# Editing a nanobody against a RidA family protein

Target, a RidA family protein from Gammaproteobacteria: MSKEIIGETSLGLPFSPAVSAGGFIFLSGQMAFGSDNKLRDGDITIQTRQVLDNIKSILAGIGLGMDAIVKNTVWLTDVEDFPAFNQAYALYFPESPPARSTVRSDLMLSGARIEIEALAIKL

Starting binder, a 122-residue nanobody: QVQLAESGGGLVQAGGSLRLSCAASGRTFGAFNIGWFRQAPGKERDFVAGINAMNGIIYYADSVKGRFTITRDNYKNTLYLQMDSLKPEDTAVYYCKGLGFYYDSPENYEVWGQGTLVTVSS

Predicted complex (target, then binder):
């Protein structure tokens, strides 16, 4: 078997929280859902931290840290958020940061300011 | 339109148990999250427990941790809430809620069930 589903929470959606294949871990894009299962109200700093903490939690569940991430794709709804996003983001990658794409785009959920899709490597 | 239907409420003595069910029917949809909320008399709706599909994480309100368990049966497309060690303070109407999208619409939806009453007598 070359493909393994990570995260067993299916809600009738055609995607998995993450998939392992070929030595890589492909994570679904994450938005800033908090511990009350709601999208966090807050500015880009609050939402960036929540998104990255969610990614960290997924990786921790399979024995990996944030240093396993090799690529992040970032969607921001507002270009004016870029400096504050960078400041919050940088704290999660203090050394050898992953490759990154950052683009302005609308997102599928109202109130979301950021979505991040991570690609990690099994170490 | 999607509909959520709760069942399993009723009257129970303090210390007892109940199991709530939430069944989805109707228009084809996907959910980013689904969960349970409750509204006690004279209070606002409060979060109880939920599942988020994007990260695979199950969340519980602090007031129910260790007593309530949320589970799901993918075959039956049904969400459950097992409520143990019930207290009079758990008396409320319990609602199932989903947040997601219909496959033929660009907008998100938020859908609530009709609610099921749980009464815990002291």
């Amino acid at each position: 078997m070359s493909k393994e589903i990570i995260g067993e929470t299916s809600l009738g959606l055609p995607f998995s929280p993450a998939v392992s294949a070929g030595g890589f871990i492909f994570l679904s894009g994450q938005m800033a859902f908090g511990s009350d299962n709601k999208l966090r109200d807050g500015d880009i700093t609050i939402q960036t931290r929540q998104v990255l903490d969610n990614i960290k939690s997924i990786l921790a569940g399979i024995g990996l840290g944030m240093d396993a991430i090799v690529k992040n794709t970032v969607w921001l709804t507002d270009v004016e958020d870029f400096p504050a996003f960078n400041q919050a983001y940088a704290l999660y990658f203090p050394e050898s940061p992953p490759a990154r794409s950052t683009v302005r785009s609308d997102l599928m959920l109202s109130g979301a300011r950021i979505e991040i899709e991570a690609l990690a490597i099994k170490l | 339109q999607v509909q959520l239907a709760e069942s399993g409420g009723g009257l129970v003595q303090a210390g007892g148990s109940l199991r709530l069910s939430c069944a989805a029917s109707g228009r084809t949809f996907g959910a980013f999250n689904i969960g349970w909320f409750r509204q006690a008399p004279g209070k606002e709706r409060d979060f109880v427990a939920g599942i988020n599909a994007m990260n695979g994480i199950i969340y519980y309100a602090d007031s129910v941790k260790g007593r309530f368990t949320i589970t799901r049966d993918n075959y039956k497309n049904t969400l459950y809430l097992q409520m143990d060690s019930l207290k009079p303070e758990d008396t409320a109407v319990y609602y199932c809620k989903g947040l997601g999208f219909y496959y033929d619409s660009p907008e998100n939806y938020e859908v609530w069930g009709q609610g099921t009453l749980v009464t815990v007598s002291s």

The site consisted mostly of target loops, around E8–P17, S28–K38 and M108–S110, bordered by a helix carrying N54, S57 and I58. In the starting design, CDR1 met target L11 and N37, CDR2 lay along target Q30–N37, and CDR3 reached target G12, L13 and M108–S110. Residues are numbered sequentially along each chain, not by an antibody scheme.

All structures and changes in binding were computed, and none was measured. Each candidate was built on the best design so far, called the parent.

## Candidate 1: Y59P/Y103P

Swapped into the parent, Y59P/Y103P impaired predicted binding. Binder Y59 had rested against target G34, S35 and N37, whereas P59 reached only N37. Binder P103 lost the tyrosine's hydrogen bond to the target G12 backbone. The pose shifted, and new hydrogen bonds to target Q30 and L11 apparently did not compensate.

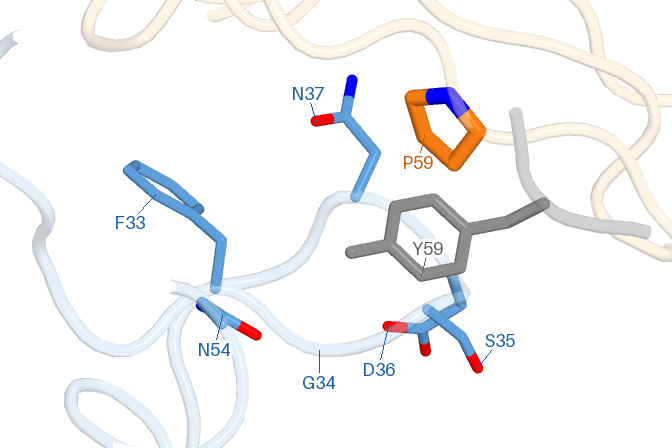
Y59P beside target G34, S35 and N37, with the old side chain gray, the new one orange and target residues blue. Dashes in these pictures mark polar contacts in a single prediction; the text goes by what most predictions agree on, which may be fewer bonds.

## Candidate 2: N33R/I51N

With N33R/I51N in place, the binder was predicted to bind far more loosely. Binder N33 and the I51 backbone had hydrogen-bonded to target N37. The variant could not be placed reliably, so crowding by arginine and the loss of a hydrophobic side chain at 51 remained only possible causes.

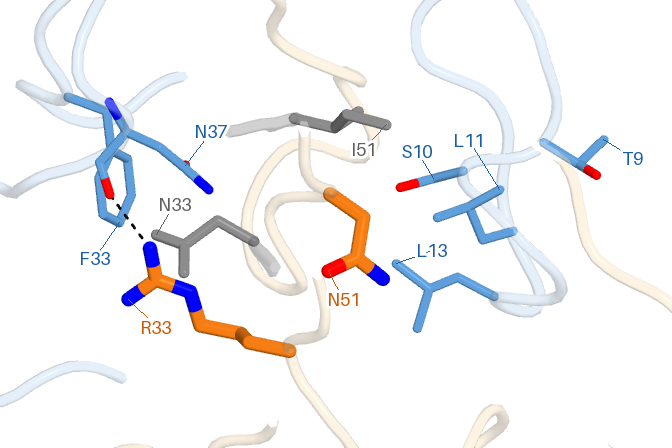
N33R/I51N near target L11, F33 and N37.

## Candidate 3: N55K/Y59H

Our calculations indicated that N55K/Y59H strongly disfavored complex formation. Binder N55 had touched target I58, and binder Y59 had covered the loop around target S35. No dependable pose emerged. A charge beside the hydrophobic isoleucine, or a smaller ring on the loop, may have been responsible.

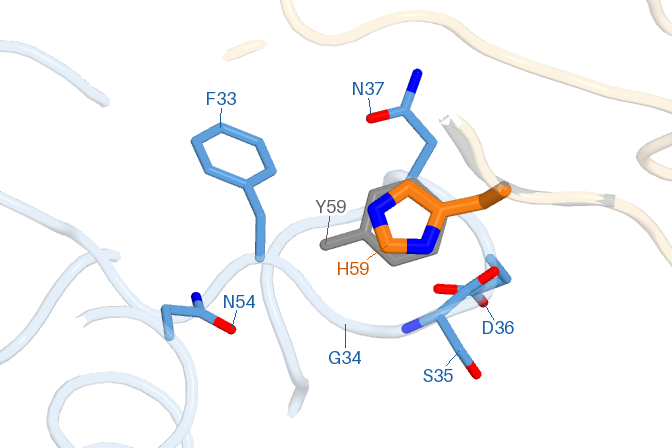
Y59H, laid onto the parent's pose, beside target G34, S35 and N37.

## Candidate 4: Y59F/P106W

Introducing Y59F/P106W severely impaired modelled binding. Binder position 59 lost its hydroxyl, while a bulky tryptophan replaced a CDR3 proline that had only grazed target M108. Removing the proline might have changed the loop's shape, but the complex was too uncertain to show this.

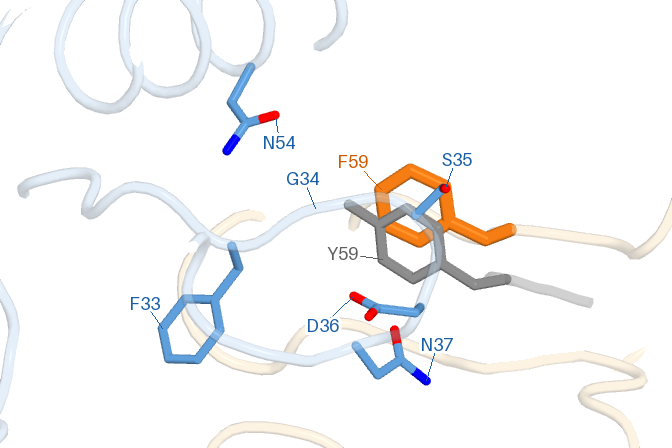
Y59F alongside target F33–N37 and N54.

## Candidate 5: F29I/L99N

Once it carried F29I/L99N, the binder was expected to hold the target much more weakly. Binder F29 and L99 had only brushed target G12 and F33, respectively, and the variant had no trustworthy pose. Such slight contacts did not explain the loss, although these hydrophobic residues may have supported the binder's own loops.

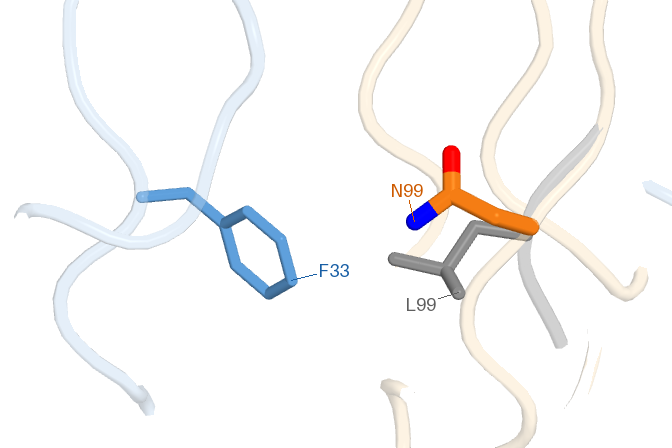
L99N, laid onto the parent's pose, near target F33.

## Candidate 6: Y59F/L99S

The calculations showed Y59F/L99S strongly disfavoring the complex. Binder Y59 again lost its hydroxyl near target G34 and S35, and the binder leucine near target F33 again became polar. The binding arrangement was unresolved, and neither edit could be blamed alone.

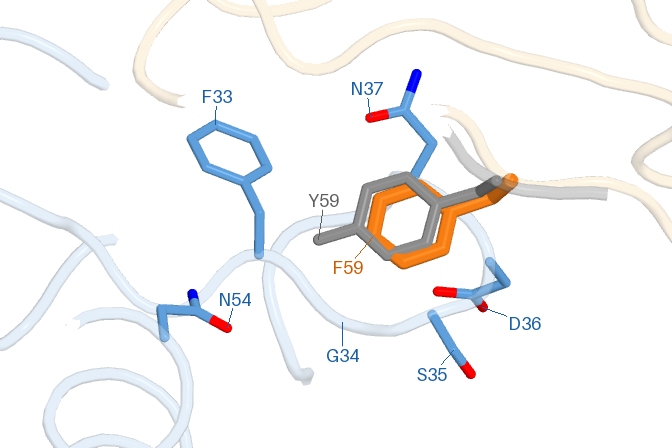
Y59F next to target G34, S35 and N37.

## Candidate 7: N33S/I51L

Placed in the parent, N33S/I51L boosted predicted binding. Binder S33 kept the hydrogen bond to the target N37 backbone and also bonded to its side chain. Binder L51 retained its backbone bond to that residue, and the binder I34 backbone gained one. The smaller serine plausibly let the target asparagine settle in, though its effect was not isolated. Both edits were carried forward.

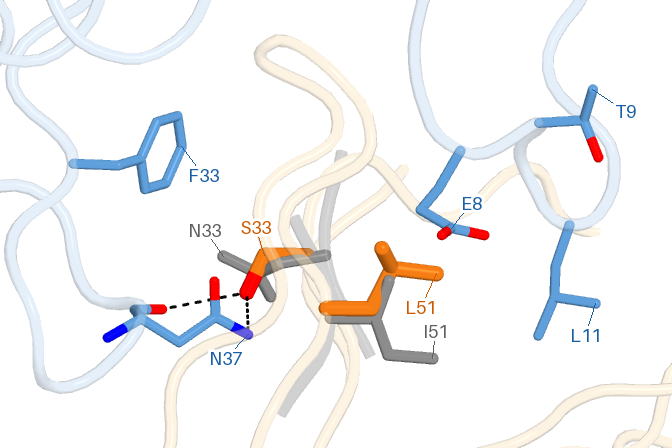
N33S/I51L with target T9, L11, F33 and N37.

## Candidate 8: F32I/N55S

With F32I/N55S, the binder was predicted to bind more tightly. Binder F32 had contacted target L13 and L109, while I32 nestled among L13, F15 and F33, a hydrophobic group suited to a branched side chain. Binder S55 stayed against target I58.

Binder N52 recovered its starting hydrogen bond to target N37, binder M54 again met target Q30, and binder F101 traded target L13 for M108. This candidate became the parent.

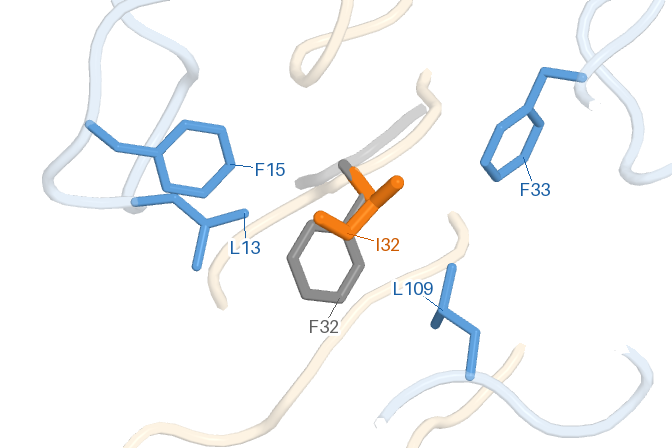
F32I among target L13, F15, F33 and L109.

## Candidate 9: G50R/F101K

By our calculations, G50R/F101K heavily disfavored association. Binder G50 had sat at the edge of target N37, perhaps leaving no room for arginine. Binder F101 had leaned on target M108 and L109, nonpolar partners less suited to lysine. Without a reliable pose, both explanations remained inferences.

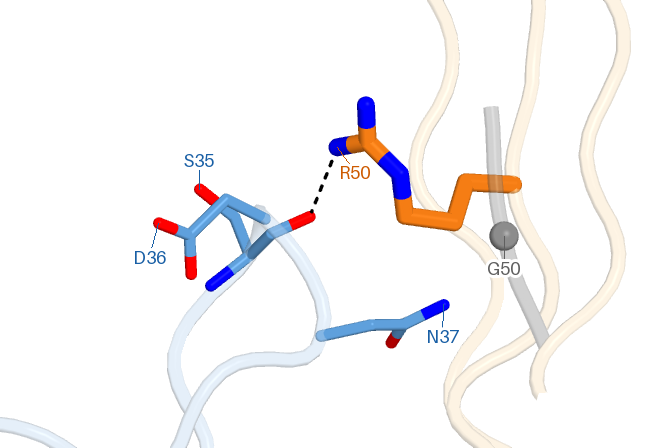
G50R near target S35, D36 and N37.

## Candidate 10: G30Y/Y59R

Swapping in G30Y/Y59R weakened computed binding. Binder Y30 rested on target L13, which glycine had scarcely reached. Binder R59 hydrogen-bonded to target N54 and the F33 and G34 backbones but gave up packing against N37. The backbone bond between binder A31 and target L11 disappeared, as did the bond from binder N52 to target N37. These losses seemingly outweighed the additions.

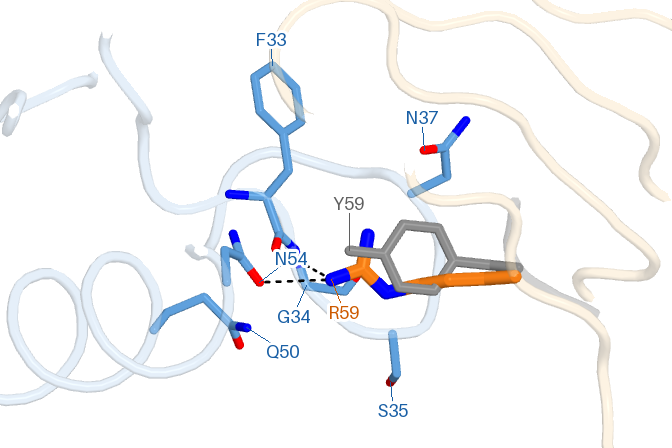
Y59R with target F33, G34, N37 and N54.

## Candidate 11: A31S/N52D

Carrying A31S/N52D, the binder was modelled as binding far more loosely. Binder S31 kept the backbone bond to target L11 but not the one to S10. Binder D52 still touched target F33 but no longer bonded to N37, which also lost contact with binder Y59. An unpaired charge beside the target's aromatic ring may have been costly.

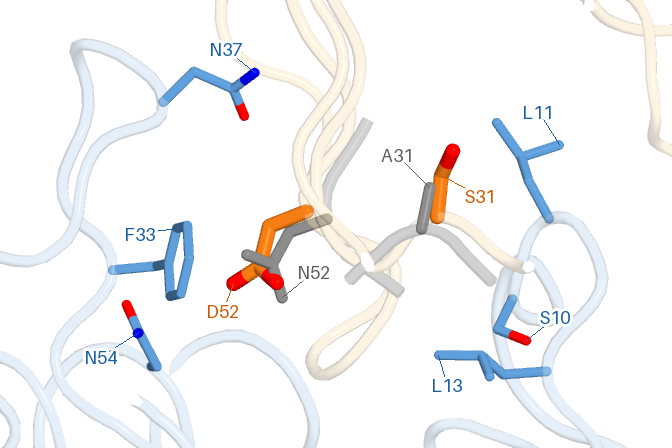
A31S/N52D near target S10, L11, F33 and N37.

## Candidate 12: S55I/L99T

Our calculations indicated that S55I/L99T disfavored complex formation. Binder I55 touched target N54 as well as I58, while binder T99 lost the leucine's contact with target F33. New packing appeared around target E8, S10 and L13, but binder N52 and Y59 let go of target N37, which possibly mattered more.

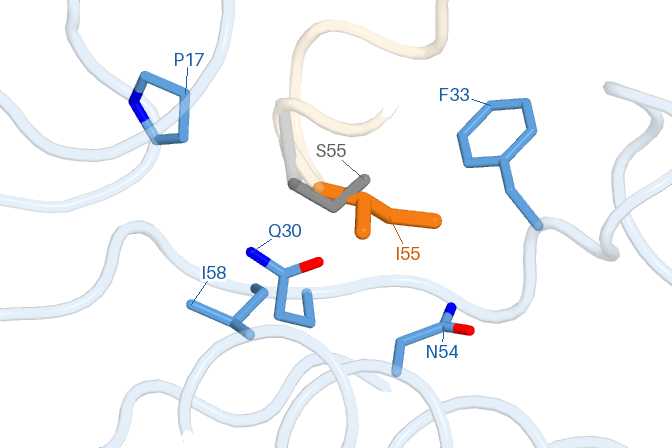
S55I beside target N54 and I58.

## Candidate 13: I34Y/A53G

Introduced into the parent, I34Y/A53G strengthened predicted binding. Binder Y34 preserved the packing against target L11 and the backbone bond to target N37. Binder G53 only skimmed target S10, where alanine had packed.

The gains lay elsewhere, suggesting a subtle reseating: binder A31, F101 and Y103 picked up target L11, L13 and P14, respectively. Some contacts lapsed, including that of binder L99 with target F33. Both edits passed into the parent.

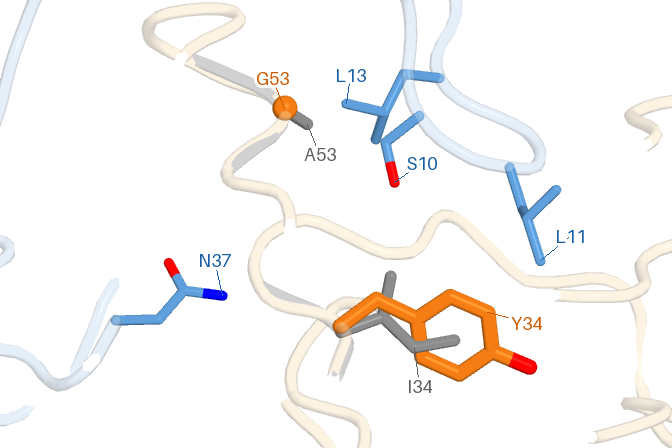
I34Y/A53G with target S10, L11, L13 and N37.

## Candidate 14: Y34K/Y103R

With Y34K/Y103R installed, the binder was expected to bind more loosely. Binder K34 maintained the contacts with target L11 and N37, but binder R103 lost the tyrosine's hold on target G12 and P14. Binder S33 also stopped hydrogen-bonding to target N37, so the disturbance extended beyond the edited residues.

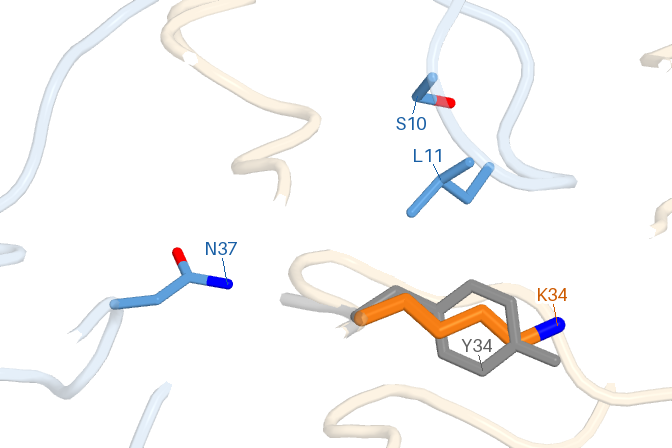
Y34K near target S10, L11 and N37.

## Candidate 15: A31L/I32V

In the calculations, A31L/I32V made complex formation less favorable. Binder L31 kept the backbone bonds to target S10 and L11 yet, despite its size, lost the packing against L11. The shorter binder V32 touched target L13 instead of F33. Binder L99 regained target F33, apparently without making up the difference.

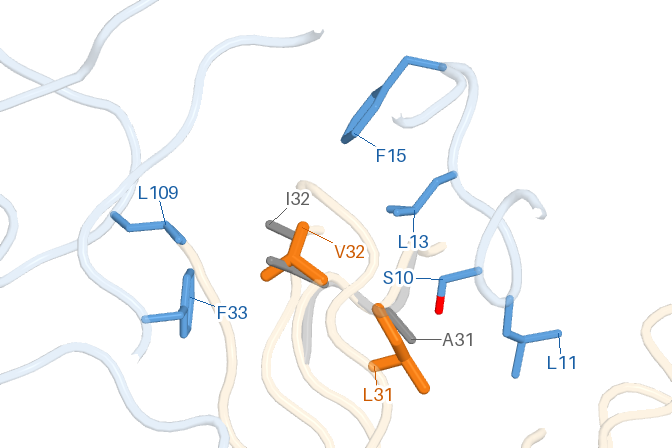
A31L/I32V among target S10, L11, L13 and F33.

## Candidate 16: L51I/Y59F

Swapped into the parent, L51I/Y59F reduced predicted binding. Binder F59 preserved the tyrosine's packing. Binder I51 still bonded through its backbone to target N37 but touched T9 and L11 instead of S10. Binder A31 lost its bond to target S10, and binder R72 its salt bridge with target E8. Disruption along this loop was a plausible cause, though the missing hydroxyl could also have contributed.

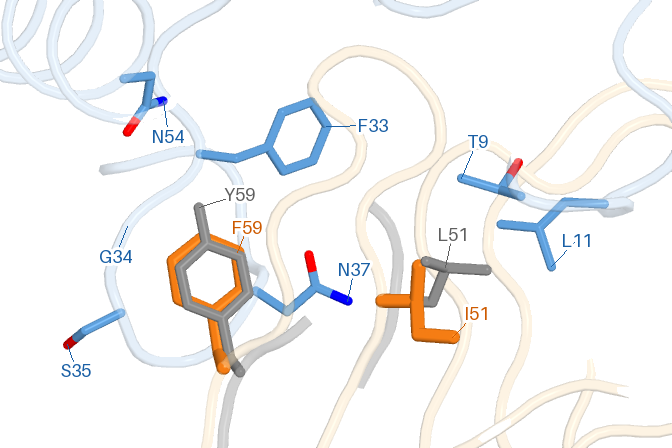
L51I/Y59F with target T9, L11, G34, S35 and N37.

## The best design

Candidate 13 was the best overall, combining F32I/N33S/I34Y/I51L/A53G/N55S. It was predicted to bind far better than the start, with a confidently modelled interface.

Final sequence: QVQLAESGGGLVQAGGSLRLSCAASGRTFGAISYGWFRQAPGKERDFVAGLNGMSGIIYYADSVKGRFTITRDNYKNTLYLQMDSLKPEDTAVYYCKGLGFYYDSPENYEVWGQGTLVTVSS

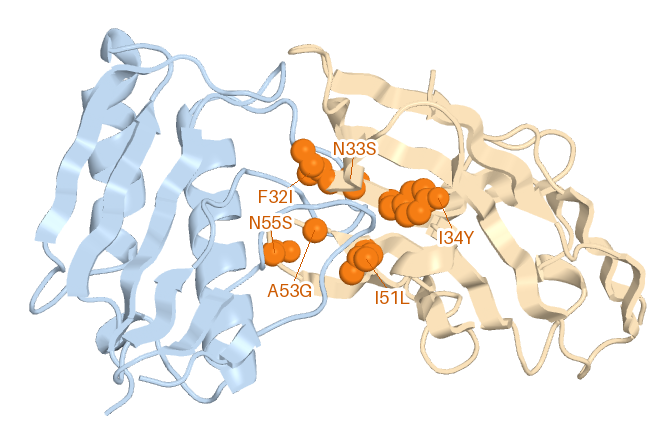
The final complex, with the target pale blue, the binder pale orange and side chains that differ from the start as orange spheres.

## What this target wants from a binder

The predictions favored a close hold on target N37, through hydrogen bonds from binder S33, N52 and the backbones of Y34 and L51, with binder F47 and Y59 packed alongside. They also favored engaging the target's E8–P14 loop. There, binder A31 paired backbones with target L11, binder R72 formed a salt bridge with target E8, and the aromatic binder residues F101 and Y103 covered target G12–P14. Binder I32 and M54 supplied hydrophobic contact with target F33.

On the binder, the preferred pattern was small side chains at 31, 33, 50, 53 and 55, aliphatic ones at 32, 51 and 99, a neutral amide at 52, and tyrosines at 34, 59 and 103. Because edits came in pairs, these individual preferences remained inferences.

The predictions argued against adding charge to this interface, replacing binder Y59 or Y103, or making binder L99 polar, since every candidate that did so fared worse. New contacts did not pay off when existing hydrogen bonds to target N37 or S10–L11 were lost.